Meeting a greasy patch ringed with acid: a small helical binder on an amidase

The problem at this site was one of mixed chemistry. A binder had to cover an oily surface and, within the same small footprint, satisfy several acidic side chains around it. The target was N-acetylmuramoyl-L-alanine amidase from Pseudomonadota, an enzyme of the family that cuts the peptide stems from the sugar strands of the bacterial cell wall. The binder was a minibinder of 63 residues that met the target with two helices. Each effect was worked out by comparing how a structure prediction model judged the interfaces, so structures and outcomes alike were computed, not measured.

Target sequence: MEVDTPLATRTLPSPNTRERRPGERLEFVVVHGTWMAGDEGALQRLTDTADEVSCHYYITRGGEVIQLVREHEVAFHAGRSRAVNAAGIEVDGLNGWSLGIEIANSGPFGGRTPTPEEEAEPNWDACEPYTLAQYDALIDLLRDILARHPDITKERVLGHDAVAPGRKSDPGPHFDWSFLEAAGVAVAPE
Starting binder: MEMDESEETRRRRRRYRIFFLFMRLLQQFEKYWKFGRKKGKSDEEVLEEYLKSFLRLFKKLSQ

Structure prediction before any mutation:
């Protein structure tokens, strides 16, 4: 597998991909948190055919960028999702319209499957913080993506929670969008 | 306010941006420290890791 950017220091090909359909094009980036405790377990899930999920790029806790899916292929990361595209039309299902970036973070449940009681009351104050190395790597990656994909703008770099509200919570309120905004690669929400 | 920006106005805006960036990076430190202690890291390990990344990111964003 060839990398689409020199910022990817290694590859780990995922079989969980499809061809882009006619009319689909890259207009978005969707930022995710893994909600998993370890990088190895997350990478195994993202590359196992049984799990049917993937992303284009994975950012480890140390800020290493790993490419799992070629940018011309569709990764399975956004699920049932919606966003308004460049033409002002609501797109349903973002996978074919976006690059997916997964950032290693254990999330509000310590990387465990929550009980129903835990799921009803996520512990955002005790979340693992995203590392500064992760922000540094993400900023470089987004600068590179935006330069190579002019149809993706900083206004269309969105969290999974923004495109799947009520169903997905990542990258979570502990993800600080202001670093990305200061770098000119995203717009801080609300 | 004037339609064009003076050099002094641009320098003042840059100082405020740098200040806000520094404050945001400091706000993250408390969470990083608390989490590192829960993971059994020493205070010195947490501080060293943070300061290395802090300087790199600060330089990147302050330009």

On the target, L132, F179, A182 and A183 supplied much of the greasy surface. D136, D140 and D176 supplied negative charge, and a loop through C127, E128 and P129 formed one edge. In the starting model, the binder's first helix placed L21, L25 and Q28 against F179, while R24 paired with D176 and F35 lay on the loop. Its second helix placed L57 and L61 on the oily surface and aimed R56 and K60 at the acids. Each variant below was built on the running best of its moment.

The first variant carried Y50F and L61V, both on the binder's second helix. The pair was predicted to make no real difference to binding, and the starting design remained the running best. F50 kept the contact with target L132 that Y50 had made. V61 held on to F179 but lost A182 and A183, as a shorter side chain might. L21 picked up A182 in the new model, which may have offset part of that loss.

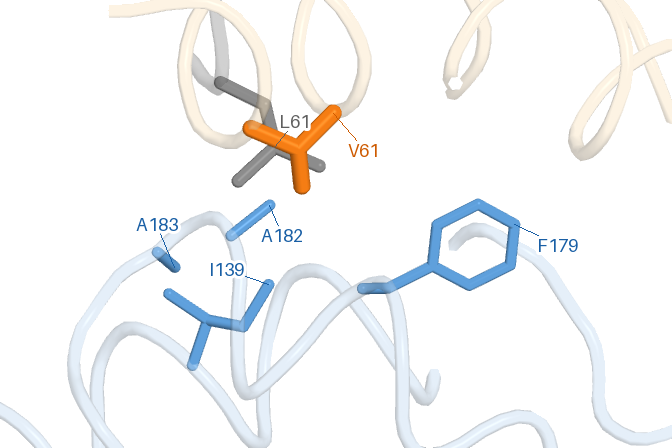
Close-up of L61V with target residues I139, F179, A182 and A183; the old side chain is gray, the new one orange and the target blue. These views use one predicted model apiece and draw its polar contacts as dashes; the text goes by what most predictions agree on, which may be fewer bonds.

Next came R56K, on the second helix facing target D136. Following R56K, predicted binding to the target was unaltered, and the running best stayed put. R56 had packed on D136 and formed a salt bridge with it, and K56 did both as well. The likely reason is simple: either side chain brings a positive charge to an acid.

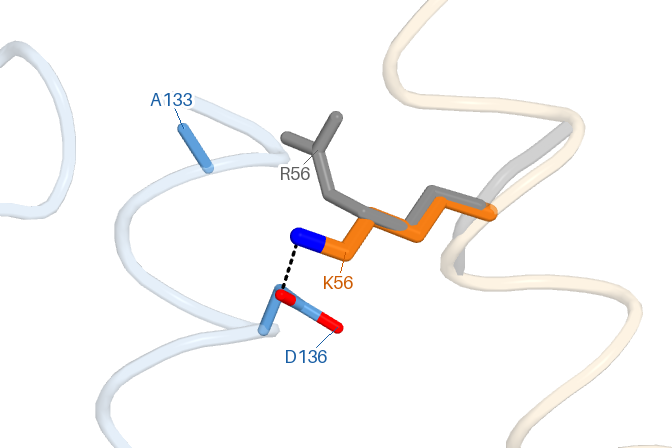
Close-up of R56K with target residues A133 and D136.

The third variant combined F54L and L61Q, again on the second helix. Annotation for the binder: F54L with L61Q was predicted to make it bind the target far worse, so it was dropped. F54 had only grazed L132, whereas L61 had covered F179, A182 and A183. The model could not place either new side chain with confidence. A polar glutamine suits an oily patch poorly, which may have contributed, but the two mutations were not separated.

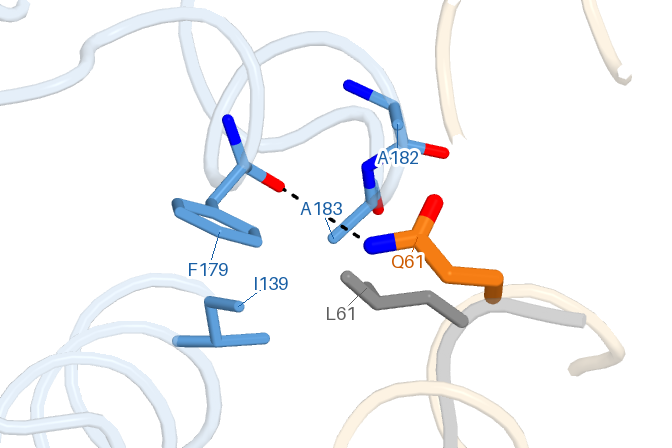
Close-up of L61Q with target residues I139, F179, A182 and A183.

Then F35W, near the end of the first helix, was paired with L57M in the middle of the second. It was F35W with L57M that was being evaluated, and the resulting binder was predicted to be tighter than the running best, whose place it took. W35 kept E128 and P129 and added C127. M57 kept L132 and D136 and reached Y135, I139 and F179 besides. Larger nonpolar contact at both sites plausibly helped, though this variant could not say which mutation mattered more.

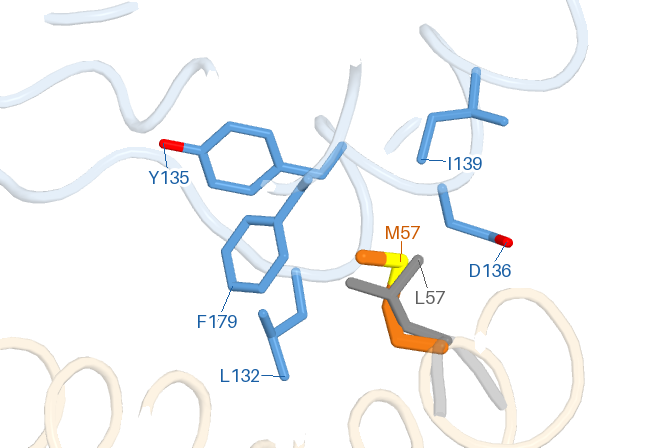
Close-up of L57M with target residues L132, Y135, D136, I139 and F179.

W35M then changed the new tryptophan by itself. Looking at W35M, the predicted binding verdict was strongly unfavorable, and W35 was kept. M35 gave up C127, E128 and P129 and made only a slight contact with T131. Nearby, Y32 also lost its packing on T131, while Q28 gained L132. The inference is that this loop favored a broad aromatic surface over a flexible, narrower side chain.

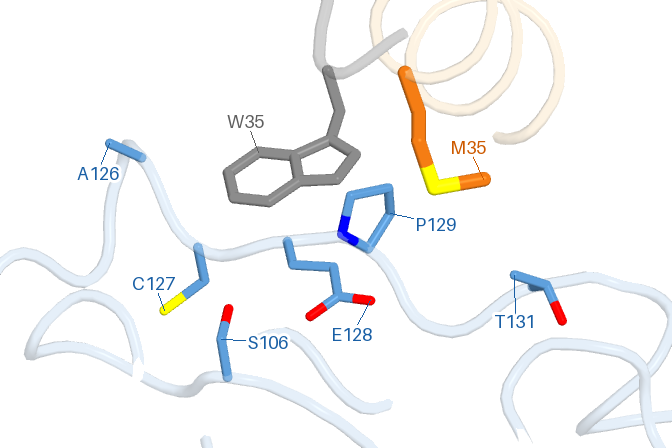
Close-up of W35M with target residues S106, A126, C127, E128, P129 and T131.

F54V was tried next, alone, on the second helix. It was predicted to impair binding, and by a large margin, so F54 stayed in the running best. Yet the listed contacts hardly changed: phenylalanine had touched L132 only lightly, and so did valine. The contacts therefore do not explain the size of the loss.

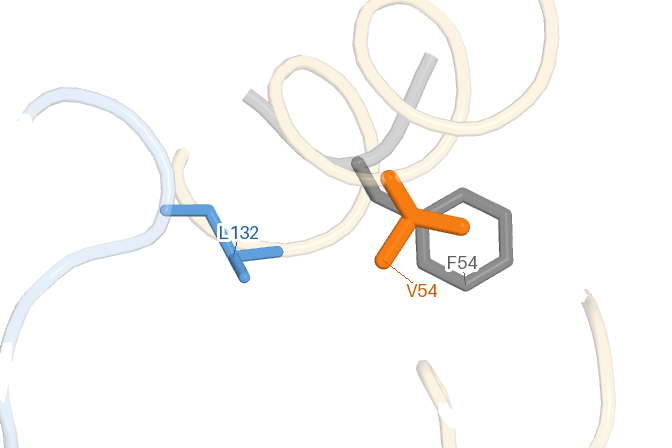
Close-up of F54V with target residue L132.

The following variant joined K31R, on the first helix beside the loop, to S53G on the second. Following K31R and S53G, predicted binding to the target was enhanced, and both mutations were carried forward. K31 had rested on P129. R31 kept that contact, added H174 and formed a hydrogen bond to the backbone of W124. Position 53 went the other way, its packing on L132 shrinking to a slight touch, and Y32 lost T131. Arginine's extra polar contact may have helped, but the predicted gain belongs to the pair.

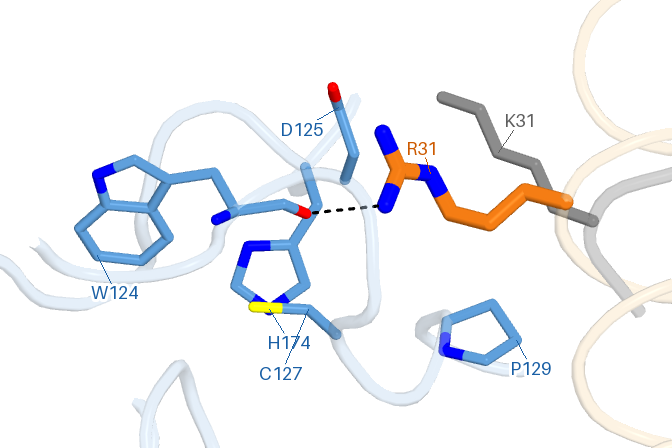
Close-up of K31R with target residues W124, D125, C127, P129 and H174.

Y32K and R56N came next, one on each helix. Annotation for the binder: Y32K with R56N was predicted to make it bind the target far worse, and the running best was unchanged. Y32 had by then only light contact with P129 and T131, while R56 had its salt bridge with D136. Neither replacement was placed with confidence. Asparagine carries no charge to pair with D136, a plausible part of the loss, but Y32K could have contributed too.

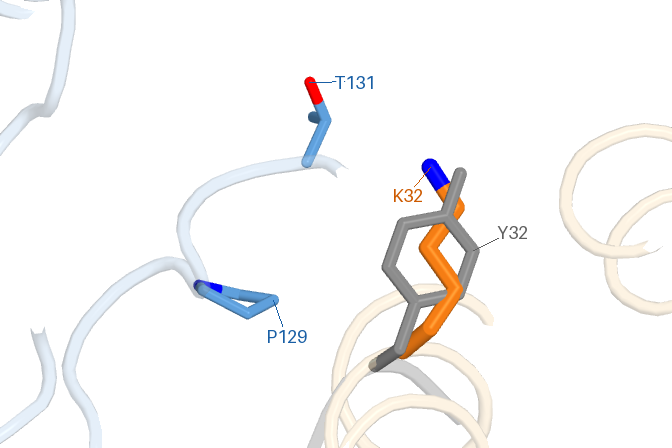
Close-up of Y32K with target residues P129 and T131.

Another pair, M57Y and L61F, put aromatic rings at two neighboring contact positions on the second helix. It was M57Y with L61F that was being evaluated, and the resulting binder was predicted to be a far looser binder of the target than the running best, which kept both original residues. M57 had spanned L132, Y135, D136, I139 and F179, and L61 had covered F179, A182 and A183. Neither ring found a confident position. The added bulk may have been hard to fit, though the pair cannot show which ring was at fault.

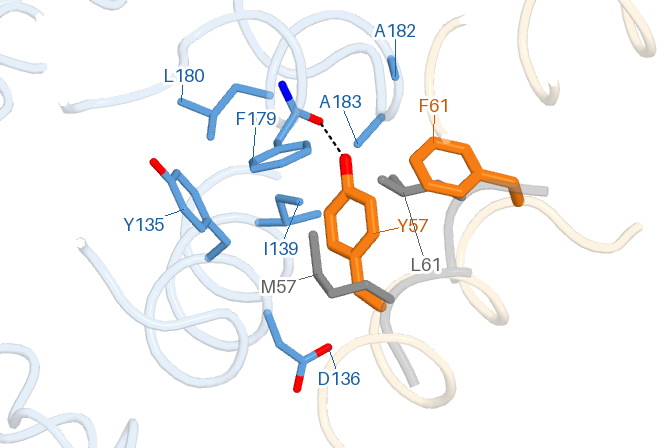
Close-up of M57Y and L61F with target residues Y135, D136, I139, F179, L180, A182 and A183.

R56K was then tried again on this newer background. Looking at R56K, the predicted binding verdict was neutral, and R56 remained. Both side chains packed on D136 and formed a salt bridge with it, so the key interaction survived, probably because the charge did.

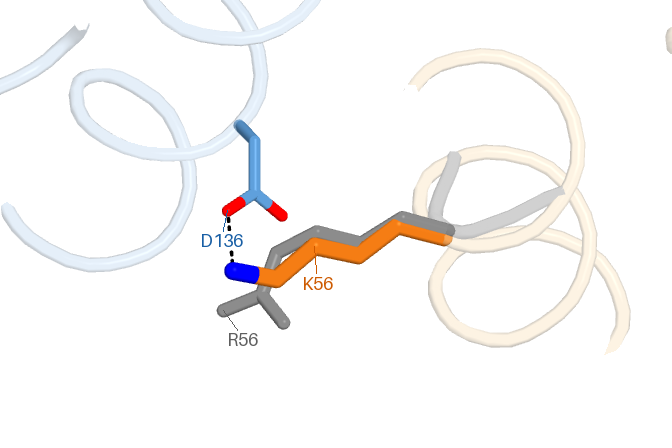
Close-up of R56K with target residue D136, on the later background.

Q28H changed a first-helix residue lying between the oily surface and the acids. It was predicted to improve binding, and H28 entered the running best. Q28 had packed on F179 and hydrogen-bonded to D176. H28 kept F179, gave up D176, packed on L132 as well and formed a hydrogen bond to the backbone of Y130. As the only mutation, it earns the predicted gain. A plausible reason is that histidine's ring offered both a flat surface for the greasy residues and a polar group for the backbone.

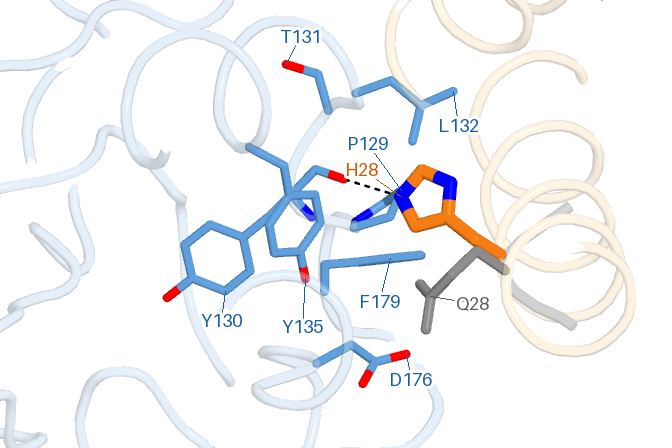
Close-up of Q28H with target residues P129, Y130, T131, L132, Y135, D176 and F179.

L55V and R56K followed as neighbors on the second helix. Following L55V and R56K, predicted binding to the target was unaltered, and neither was adopted. Position 55 had no steady target contact before or after. K56 preserved the salt bridge with D136 and packed on that residue too, so the charge was again retained.

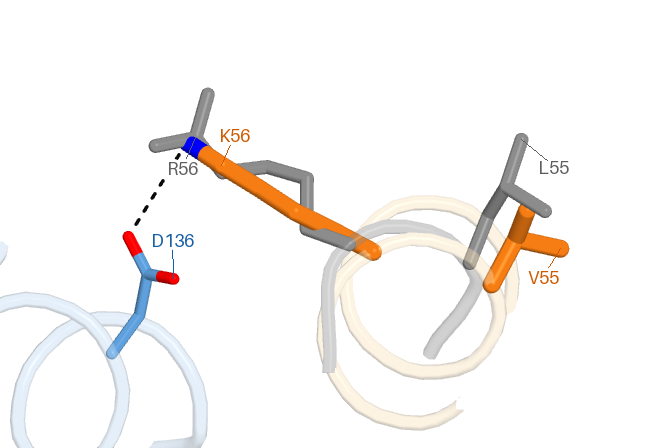
Close-up of R56K and L55V with target residue D136.

On the first helix, R24A and L25K removed one positive charge and introduced another next door. Annotation for the binder: R24A with L25K was predicted to make it bind the target worse, and the running best held. A24 made no steady contact. K25 took over the salt bridge with D176, the hydrogen bond to S178 and the packing on F179 that R24 had supplied. What went missing was L25's packing on L132, and M57 lost L132 too. The loss of greasy contact is the likeliest reason, since the polar links had been replaced.

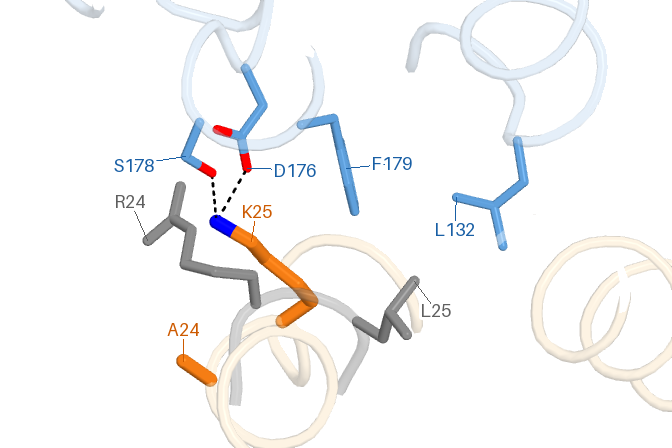
Close-up of L25K and R24A with target residues L132, D176, S178 and F179.

Q27A was next, on the first helix, together with R56K. It was Q27A with R56K that was being evaluated, and the resulting binder was predicted to be as tight a binder of the target as the running best, which was left alone. Neither Q27 nor A27 had a steady target contact, and K56 maintained the salt bridge with D136. Little that touched the target had changed.

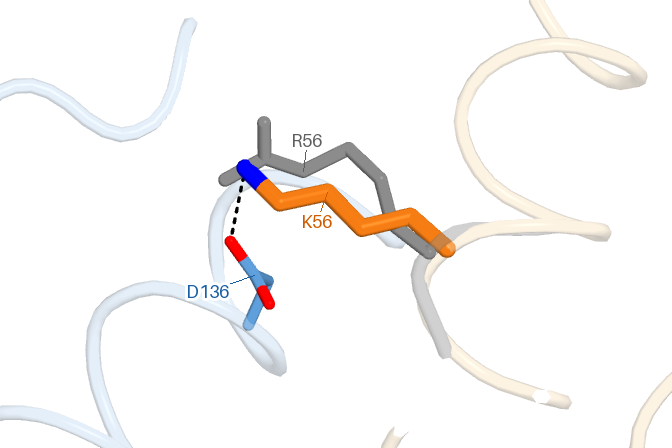
Close-up of R56K with target residue D136, from the variant that also carried Q27A.

L25I and F54L reshaped one nonpolar residue on each helix. Looking at L25I with F54L, the predicted binding verdict was unfavorable, and both original residues stayed. I25 kept F179 but lost L132, while L54 packed on L132 more fully than F54 had. R24 also lost its hydrogen bond to S178, and M57 lost D136. Greasy character alone was evidently not enough; side-chain shape may have mattered, but the pair leaves the cause open.

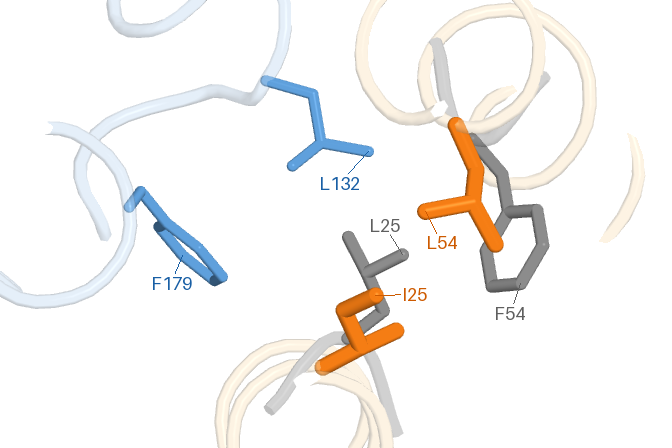
Close-up of L25I and F54L with target residues L132 and F179.

That was the last variant. The overall best was the one that introduced Q28H, which also carried F35W, L57M, K31R and S53G. It was predicted to bind far better than the starting design.

Final binder: MEMDESEETRRRRRRYRIFFLFMRLLQHFERYWKWGRKKGKSDEEVLEEYLKGFLRMFKKLSQ

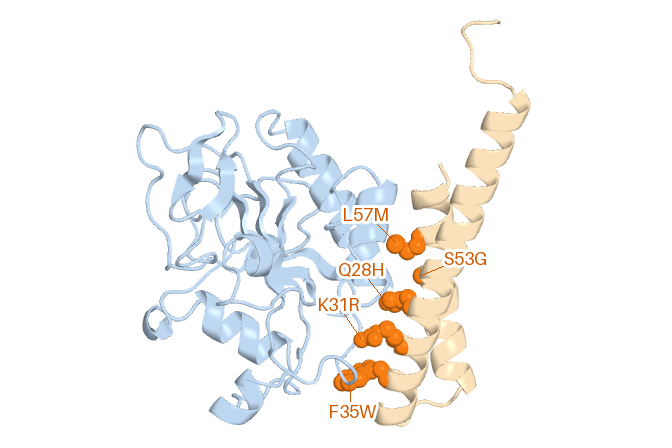
The whole final complex, with the target pale blue, the binder pale orange and the side chains that differ from the start shown as orange spheres.

What, then, did this target want from a binder? The predictions favored nonpolar side chains at 21, 25, 57 and 61, facing L132, F179 and the alanines. Leucine served well at 25, and methionine was part of a favored pair at 57. At 61, valine was tolerated alongside Y50F, while glutamine and phenylalanine appeared only in pairs predicted to be far worse. Position 54 favored phenylalanine, for reasons its contacts do not reveal.

Beside the loop, position 35 favored tryptophan, clearly over methionine. Histidine suited 28, and arginine at 31 came with a predicted gain it shared with S53G. Facing the acids, position 56 seemed to want a positive charge, with arginine and lysine equivalent in every comparison; asparagine was tried only alongside Y32K. R24 and K60 also met acids, though K60 was never varied and sat close to the target's like-charged R143. The things to avoid, as the predictions have it, were replacing L25 where it reaches L132, swapping the aromatic at 35 for something narrower, and, more tentatively, putting polar or bulky aromatic residues where L61 sits.